Side-chain swaps in a minibinder against an anthrax toxin lethal/edema factor domain protein

The target was an anthrax toxin lethal/edema factor N-/C-terminal domain-containing protein from Planctomycetota.

Target sequence, possibly a single domain: MVSRQLMKDDEEATERALDLLERQLEHIIRNVPAPVVEYLRTVPLWFSPVYPAARPTAEYHPDPEWLRHHGRPLALTQCIEFTNIDIFERETRRMPVFAFHELAHAYHDQVLGFDNPQVQAAYRHALEQKLYEHVLRRHGDGRSTVERAYAMDNAREYFAETSEAMFGQNDFYPFTREELREHDPTMYRLLEELWLCHPAPCRPRDKSPIKGHP

Starting binder sequence: QTQRFYVYYIWWDGKGTIYVFVFDGPDPDMSDDEQDEVYREAQRIRREFLERDRDRDRDRLRRRRRDRDRDR

Here is the predicted structure of the unmutated complex.
Amino acid sequence: MVSRQLMKDDEEATERALDLLERQLEHIIRNVPAPVVEYLRTVPLWFSPVYPAARPTAEYHPDPEWLRHHGRPLALTQCIEFTNIDIFERETRRMPVFAFHELAHAYHDQVLGFDNPQVQAAYRHALEQKLYEHVLRRHGDGRSTVERAYAMDNAREYFAETSEAMFGQNDFYPFTREELREHDPTMYRLLEELWLCHPAPCRPRDKSPIKGHP
Amino acid sequence: QTQRFYVYYIWWDGKGTIYVFVFDGPDPDMSDDEQDEVYREAQRIRREFLERDRDRDRDRLRRRRRDRDRDR
Repeated sequence: MVSRQLMKDDEEATERALDLLERQLEHIIRNVPAPVVEYLRTVPLWFSPVYPAARPTAEYHPDPEWLRHHGRPLALTQCIEFTNIDIFERETRRMPVFAFHELAHAYHDQVLGFDNPQVQAAYRHALEQKLYEHVLRRHGDGRSTVERAYAMDNAREYFAETSEAMFGQNDFYPFTREELREHDPTMYRLLEELWLCHPAPCRPRDKSPIKGHP
Repeated sequence: QTQRFYVYYIWWDGKGTIYVFVFDGPDPDMSDDEQDEVYREAQRIRREFLERDRDRDRDRLRRRRRDRDRDR
């Protein structure tokens, strides 16, 4: 049994956030290969109240130890939690499909493995070539600055940020799929492979997880 | 004294519809274990729903889509 009971003070904001999330998920369905969508929809999505002393945000939770250390429910392990309901519209203006950023973390963690050597190698290459040290950032209010890309924070953010450019629109250059292809063609081609955009009819000997017994 | 908090568990069917499950959210007085149980219970209810719905005699779930067909 599911209740439609919503918080009184935030009912309009919650309805608006749900509308926006639904539009982001529709965009993902249209742009991401169907077998990948079948996986992505298994990742639980939560709207939660903001935690005391924490910023409202969208977060994929890979690590139960982090949750325990911060007094967060362990049941949120490998789930996406949105505590940014009140700023959801503003966040959508900055990154129109920001839910995909978090879903990309889930895919990276659960399907590829955070230690995926191809992603690690592409990340090191981008660092060594300084591809992202001074890139344009759009702030959602029309301002732009030049900064080191958030994608360079670590390999996990590199994967998620470049994936968001591939299928949505990122807030750091490269913003779009075409710009990613021009700026970081090595990563562009890797993402096509990792996200199954061009199923190769004959790509045997991949060491991907074999679905042994169903 | 009318402020209540809820937790929303969101599931999407991969075809353009989301389903929203609403639970009483964390109370400031709940322990960490009690909060964790809120989320575990929601996950259990979802699993049971999906198992029953394998036959596709799905229950009447509140569909957010009906409320939005009137506007945008």

All structures and effects on binding were computed, and none was tested by experiment.

1. With glutamate in place of the binder's Asp13, predicted binding was reduced relative to the starting design, which served as the template. Asp13, on the first strand, had only grazed target Arg41. Glutamate kept the negative charge and added a methylene group, but the design could not be placed reliably on the target, and so faint a contact did not explain the loss.

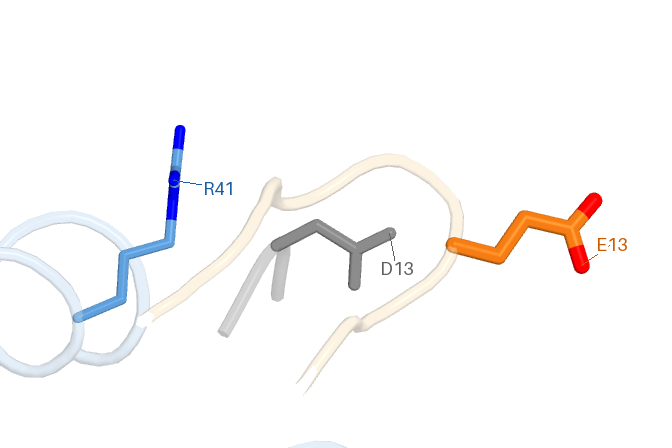
Glutamate in place of Asp13, overlaid on the template's pose near target Arg41, with the old side chain gray, the new one orange and the target blue. Throughout, dashed lines are the polar contacts of just the one model drawn; the text counts only contacts that most of the models share.

2. Methionine in place of both Phe5 and Gln35 left predicted binding essentially unchanged. In the binder's loop, Met5 rested on target Pro49 as the phenyl ring had, while Met35 on the helix sat more fully against target Pro73 than glutamine did. A flexible nonpolar chain seemed acceptable beside either proline, but neither swap was kept.

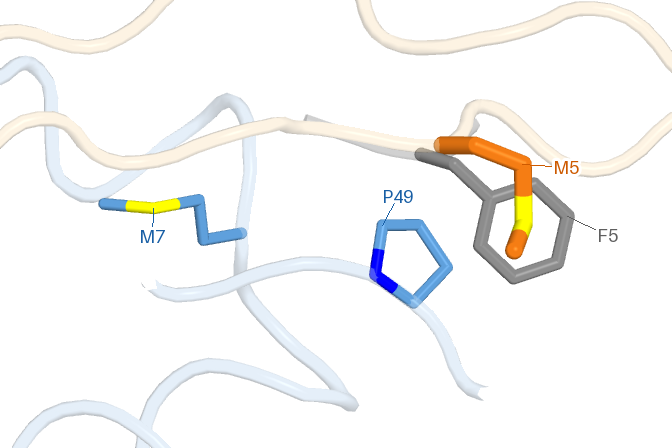
Methionine in place of Phe5, with target Met7 and Pro49.

3. Threonine in place of Tyr6, together with phenylalanine in place of Tyr8, was disfavored by the calculation. On the template's first strand, Tyr6 lay against target Met7, and Tyr8 hydrogen-bonded to the Met7 backbone while touching target Thr14 and Phe47. Removing a ring and a hydroxyl together may have loosened the hold on Met7, although the design had no dependable pose to confirm this.

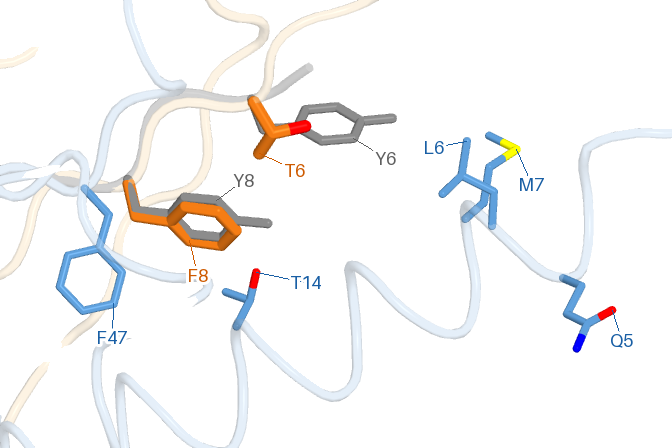
Threonine in place of Tyr6 and phenylalanine in place of Tyr8, with target Met7, Thr14 and Phe47.

4. When phenylalanine stood in place of Asp13, the modelled interaction got weaker. The swap removed a negative charge near target Arg41, and the binder's placement became uncertain. Since glutamate had kept that charge and also lost ground, the short aspartate side chain may have mattered for the local shape of the binder.

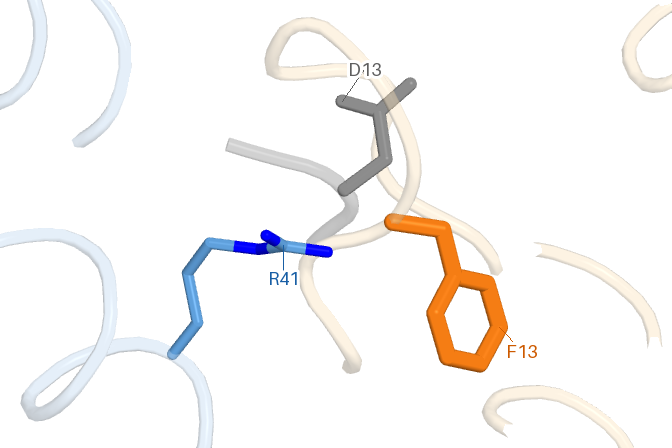
Phenylalanine in place of Asp13, with target Arg41.

5. The modelled interface deteriorated sharply with tyrosine in place of Ile10 and phenylalanine in place of Gln43. Binder Ile10 had nestled among target Leu18, Leu21, Leu45 and Phe47, its backbone paired with that of Leu45. Gln43, on the binder's helix, had touched target Trp46 and hydrogen-bonded to the backbone of target Ala75. No reliable pose emerged. A bulky, polar-tipped ring probably suited the nonpolar pocket poorly, but either swap could have been responsible.

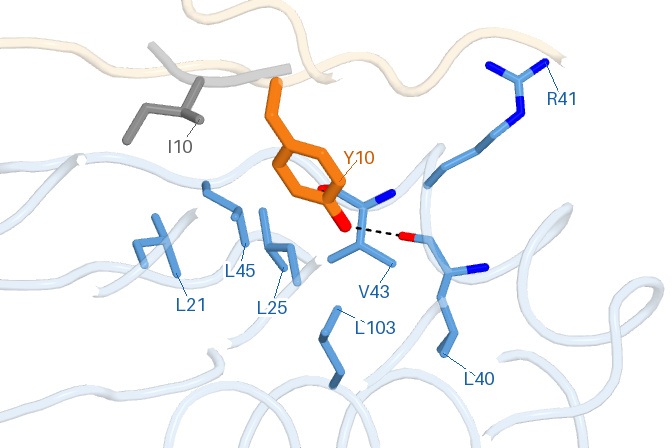
Tyrosine in place of Ile10, with target Leu21, Leu25, Leu40 and Leu45.

6. Tyrosine in place of Gln3 and threonine in place of Ile10 greatly reduced predicted binding. The binder's loop residue Gln3 had made no lasting contact, so position 10 was the likelier cause, though it was not tested alone and the new pose was uncertain. Threonine is branched like isoleucine, but would have filled less space and brought a hydroxyl among the target's leucines.

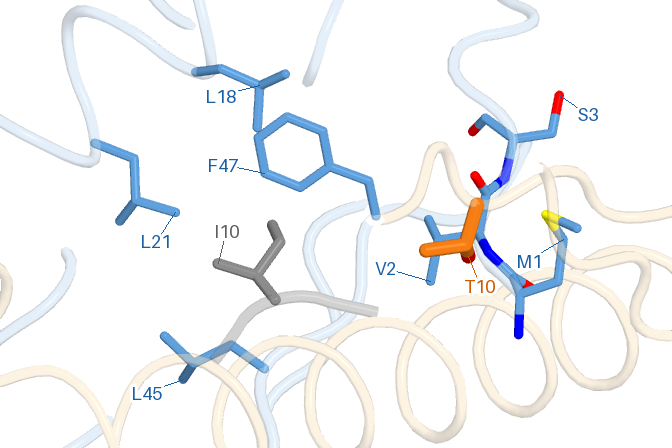
Threonine in place of Ile10, overlaid on the template's pose, with target Leu18, Leu21, Leu45 and Phe47.

7. A design with aspartate in place of Trp12 and methionine in place of Pro26 was strongly disfavored by the calculation. Binder Trp12 had covered target Leu25, Ile29, Val37, Leu40 and Arg41, whereas binder Pro26 only brushed target Pro49. The design found no convincing placement. Trading a broad indole ring for a small charged group on a mostly nonpolar patch was the more plausible cause, though the loop swap may have contributed.

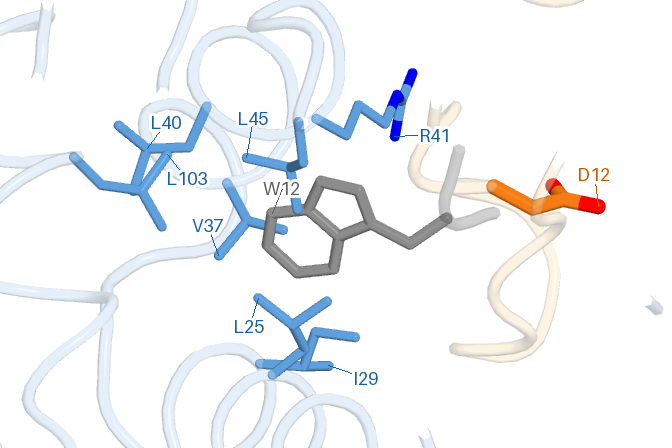
Aspartate in place of Trp12, with target Leu25, Ile29, Val37, Leu40 and Arg41.

8. Serine in place of Gly16 made the modelled interaction weaker. This glycine on the binder's second strand had been just within reach of target Glu22, Glu26 and Ile29. Serine may have crowded that helix face or resisted a backbone shape that glycine adopts easily, but the pose was too uncertain to tell.

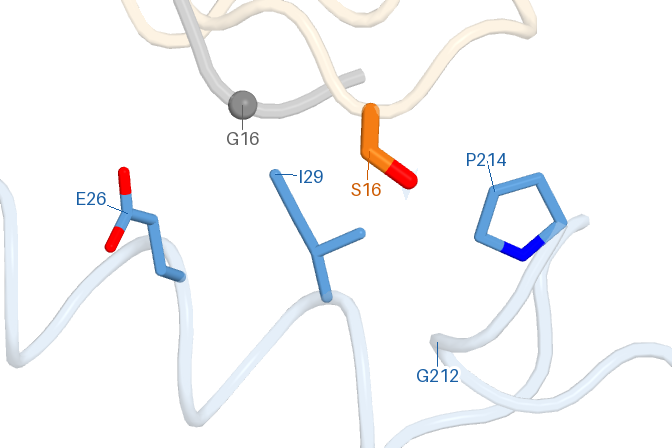
Serine in place of Gly16, with target Glu26, Ile29, Gly212 and Pro214.

9. With asparagine in place of Gly14 and glutamate in place of Val22, the modelled interface improved. Direct contacts offered little explanation: Asn14 only skimmed target Ile29 and Arg41, and Glu22 in the binder had no consistent partner. The binder shifted, however. Its Ile18 gained a backbone hydrogen bond to target Glu22, its Gln35 settled on target Pro73, and its Arg46 bonded to the backbone of target Arg41, while its Gln43 lost the bond to target Ala75. This design became the template.

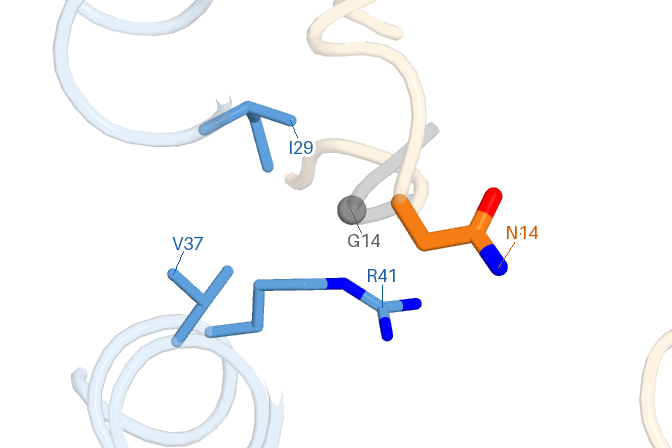
Asparagine in place of Gly14, with target Ile29, Val37 and Arg41.

10. Threonine in place of Tyr6 and leucine in place of Trp11 improved predicted binding. Position 6 lightly touched target Pro49 before and after, and position 11 had no stable contact in either case, so the benefit was probably indirect. As the pose moved, binder Asp53 formed a salt bridge with target Arg41, and binder Arg46 transferred its hydrogen bond from the backbone of target Arg41 to that of Thr42. Both swaps entered the template.

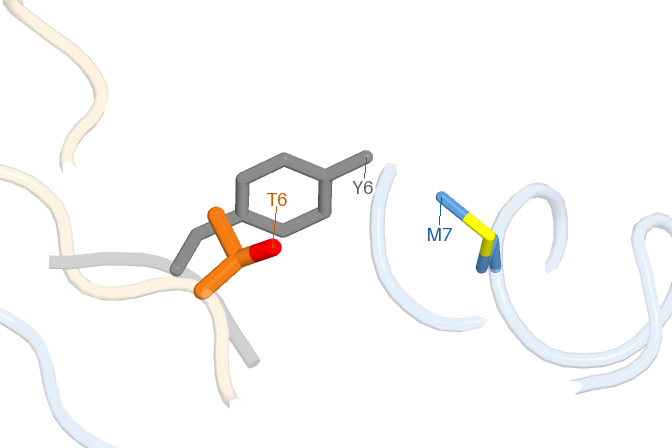
Threonine in place of Tyr6, with target Met7.

11. Phenylalanine in place of Tyr8 made the modelled interaction stronger. The ring still lay against target Thr14 and Phe47, and the backbone pairing with Phe47 persisted. A further shift brought binder Phe5 onto target Tyr51 and binder Pro26 onto target Trp46 and Ala75, while binder Tyr39 left Ala75. The swap was kept, so the template now held both swaps disfavored in design 3. Tyr8 had by this stage lost its bond to target Met7, which may have made the hydroxyl dispensable.

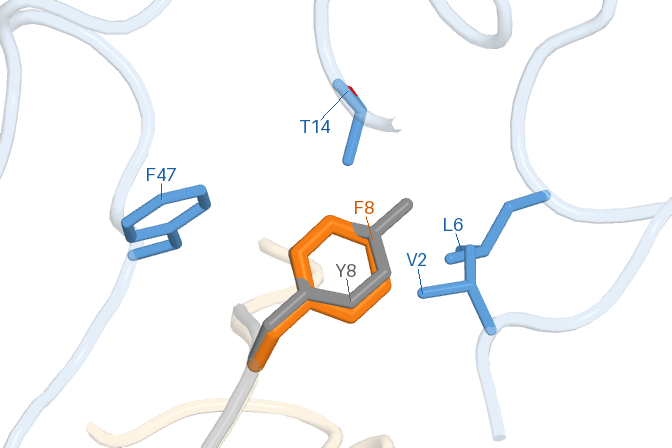
Phenylalanine in place of Tyr8, with target Val2, Leu6, Thr14 and Phe47.

12. Predicted binding stayed about level with leucine in place of both Val7 and Tyr9. Leu7 retained the contacts with target Trp46 and Ser48, while Leu9 kept Trp46 but lost target Pro44. In the altered pose, binder Arg4 gained a salt bridge with target Asp10 and a hydrogen bond to target Thr14. Meanwhile binder Phe5 left target Pro49 and Tyr51, and binder Pro26 left Trp46. Gains and losses appeared to cancel, and the template was retained.

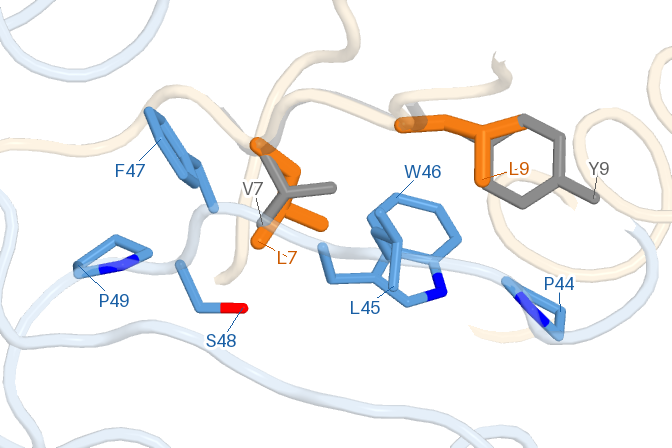
Leucine in place of Val7 and Tyr9, with target Pro44, Trp46 and Ser48.

13. Arginine in place of Tyr39 made little difference to predicted binding and was not adopted. The tyrosine, on the binder's helix, had lain along target Ser208, Pro209 and Ile210 and hydrogen-bonded to the backbone of target Lys207. Arginine merely brushed target Ala75, and binder Asp32, Gln35 and Asp36 also lost contacts with that C-terminal loop. The loop therefore seemed to contribute little despite its close approach.

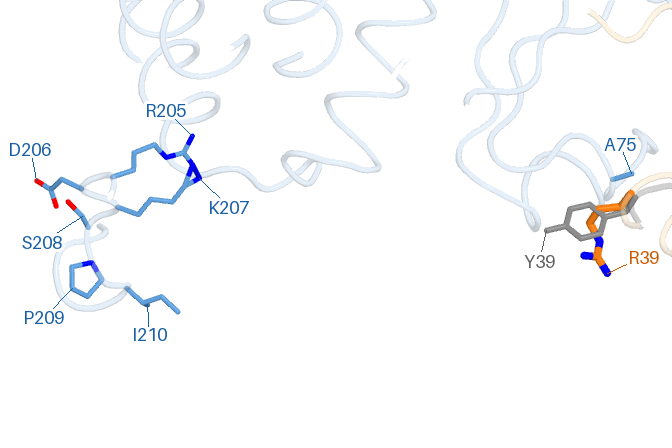
Arginine in place of Tyr39, with target Ala75 and Arg205 through Ile210.

14. The modelled interface deteriorated with methionine in place of Phe23 and tyrosine in place of Phe49. Met23 still met target Trp46, but Tyr49 gave up a marginal contact with target Arg41. Binder Gln35 lost its bond to target Ala75 and its contact with Ile210, while binder Tyr39 gained Ala75 and lost target Ser208. A flat ring may have supported Trp46 better than a flexible chain, though the swaps were not separated.

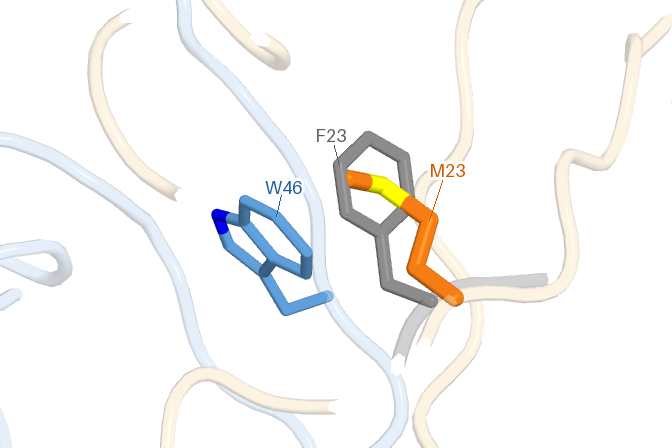
Methionine in place of Phe23, with target Trp46.

15. Leucine in place of Phe49 and threonine in place of Asp53 were neither favored nor disfavored by the calculation. Leu49 had no regular contact with the target, and Thr53 replaced the salt bridge to target Arg41 with a hydrogen bond. A neutral polar partner apparently sufficed on this part of the binder's helix. Neither swap was carried forward.

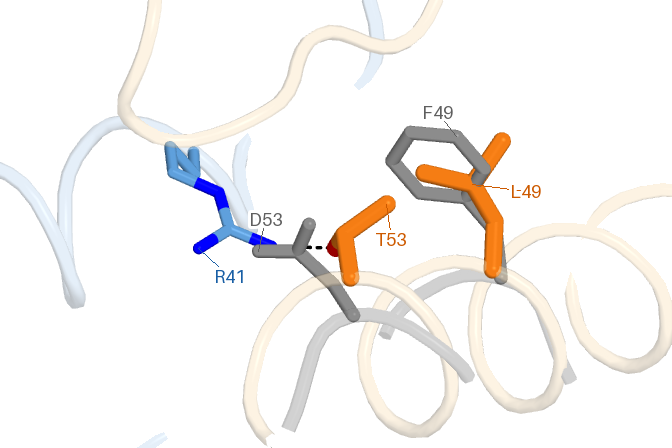
Leucine in place of Phe49 and threonine in place of Asp53, with target Arg41.

16. With valine in place of Pro26 and histidine in place of Gln35, predicted binding was reduced. Binder Pro26 had fitted against target Trp46, Pro73, Ala75 and Leu76, and valine held none of these. His35 kept Pro73 but lost target Ile210 and glutamine's hydrogen bonds to the backbone of target Leu74 and Ala75. The loss of either proline's rigid ring or glutamine's long amide could have accounted for the result.

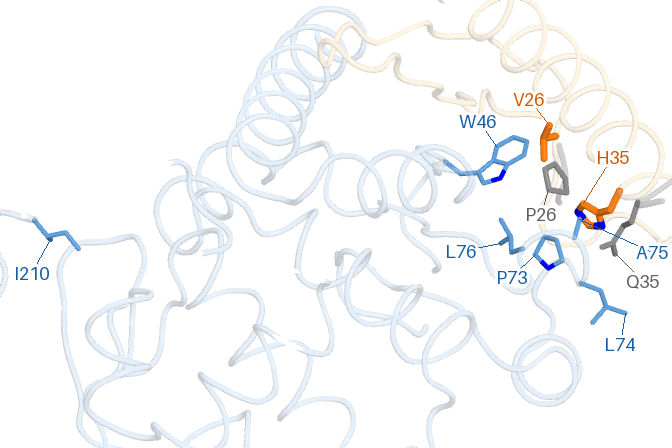
Valine in place of Pro26 and histidine in place of Gln35, with target Trp46, Pro73 through Leu76, and Ile210.

17. Arginine in place of Tyr9 made the modelled interaction much weaker. Both side chains lay against target Pro44 and Trp46, so the contacts alone did not explain the drop. Leucine had been tolerated here in design 12, which suggested that the cost came from putting a positive charge against a nonpolar surface more than from losing the aromatic ring.

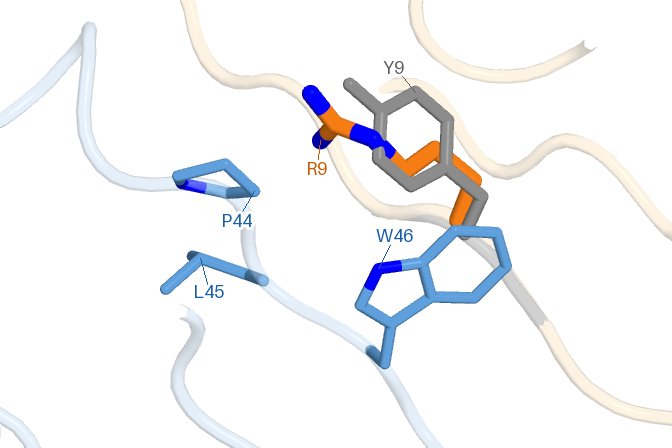
Arginine in place of Tyr9, with target Pro44, Leu45 and Trp46.

18. Histidine in place of Asn14 and valine in place of Ile18 left predicted binding about the same, and neither was kept. Binder His14 remained at the fringe of target Ile29 and Arg41. Binder Val18 preserved the contacts with target Leu18 and Glu22, including the backbone hydrogen bond, and also reached target Leu21. A smaller branched side chain seemed adequate against this helix.

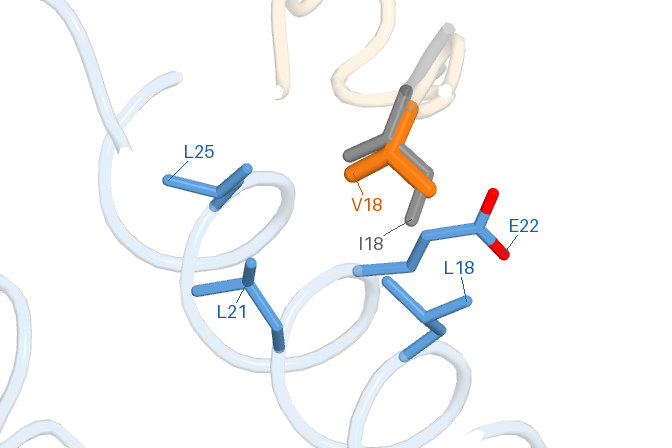
Valine in place of Ile18, with target Leu18, Leu21, Glu22 and Leu25.

The best design overall was design 11, which carried Thr6, Phe8, Leu11, Asn14 and Glu22. Its interface was modelled with confidence, and its predicted binding was greatly improved over the start.

Final binder sequence: QTQRFTVFYILWDNKGTIYVFEFDGPDPDMSDDEQDEVYREAQRIRREFLERDRDRDRDRLRRRRRDRDRDR

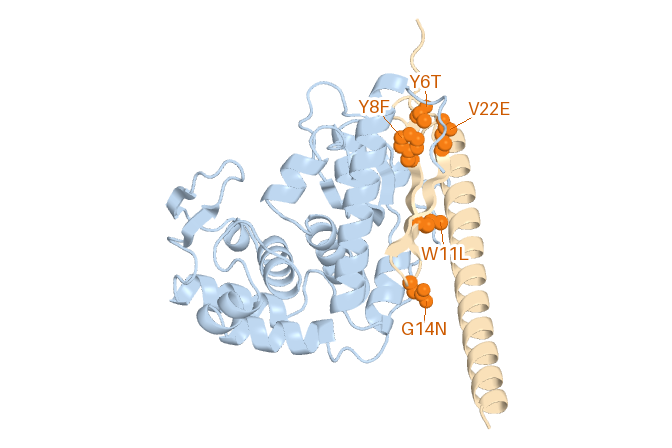
The final complex, with the target pale blue, the binder pale orange and the side chains that differ from the start shown as orange spheres.

The predictions favored a binder strand that paired, through the backbone at positions 8 and 10, with target Phe47 and Leu45. Its preferred side chains were nonpolar: phenylalanine at 8 against target Thr14 and Phe47, isoleucine at 10 among the target's leucines, and tryptophan at 12 across the patch around target Leu25, Ile29 and Leu40. On the second strand, isoleucine or valine at 18 and valine at 20 covered target Leu18.

Around target Trp46, the favored arrangement used uncharged binder residues: valine or leucine at 7, tyrosine or leucine at 9, phenylalanine at 23 and proline at 26. The binder's helix supplied polar contacts, with Gln35 and Arg46 bonding to the target's backbone and either aspartate or threonine at 53 meeting target Arg41. Contacts with the target's C-terminal loop appeared optional. Many of these preferences rested on paired swaps or on contacts alone.

The calculations argued against arginine at binder position 9, glutamate or phenylalanine at 13, and serine at 16, and probably against polar replacements at 10 and 12. Every predicted gain came with a shift in pose and new contacts away from the swapped residues, and swaps disfavored on one template could be favored on another.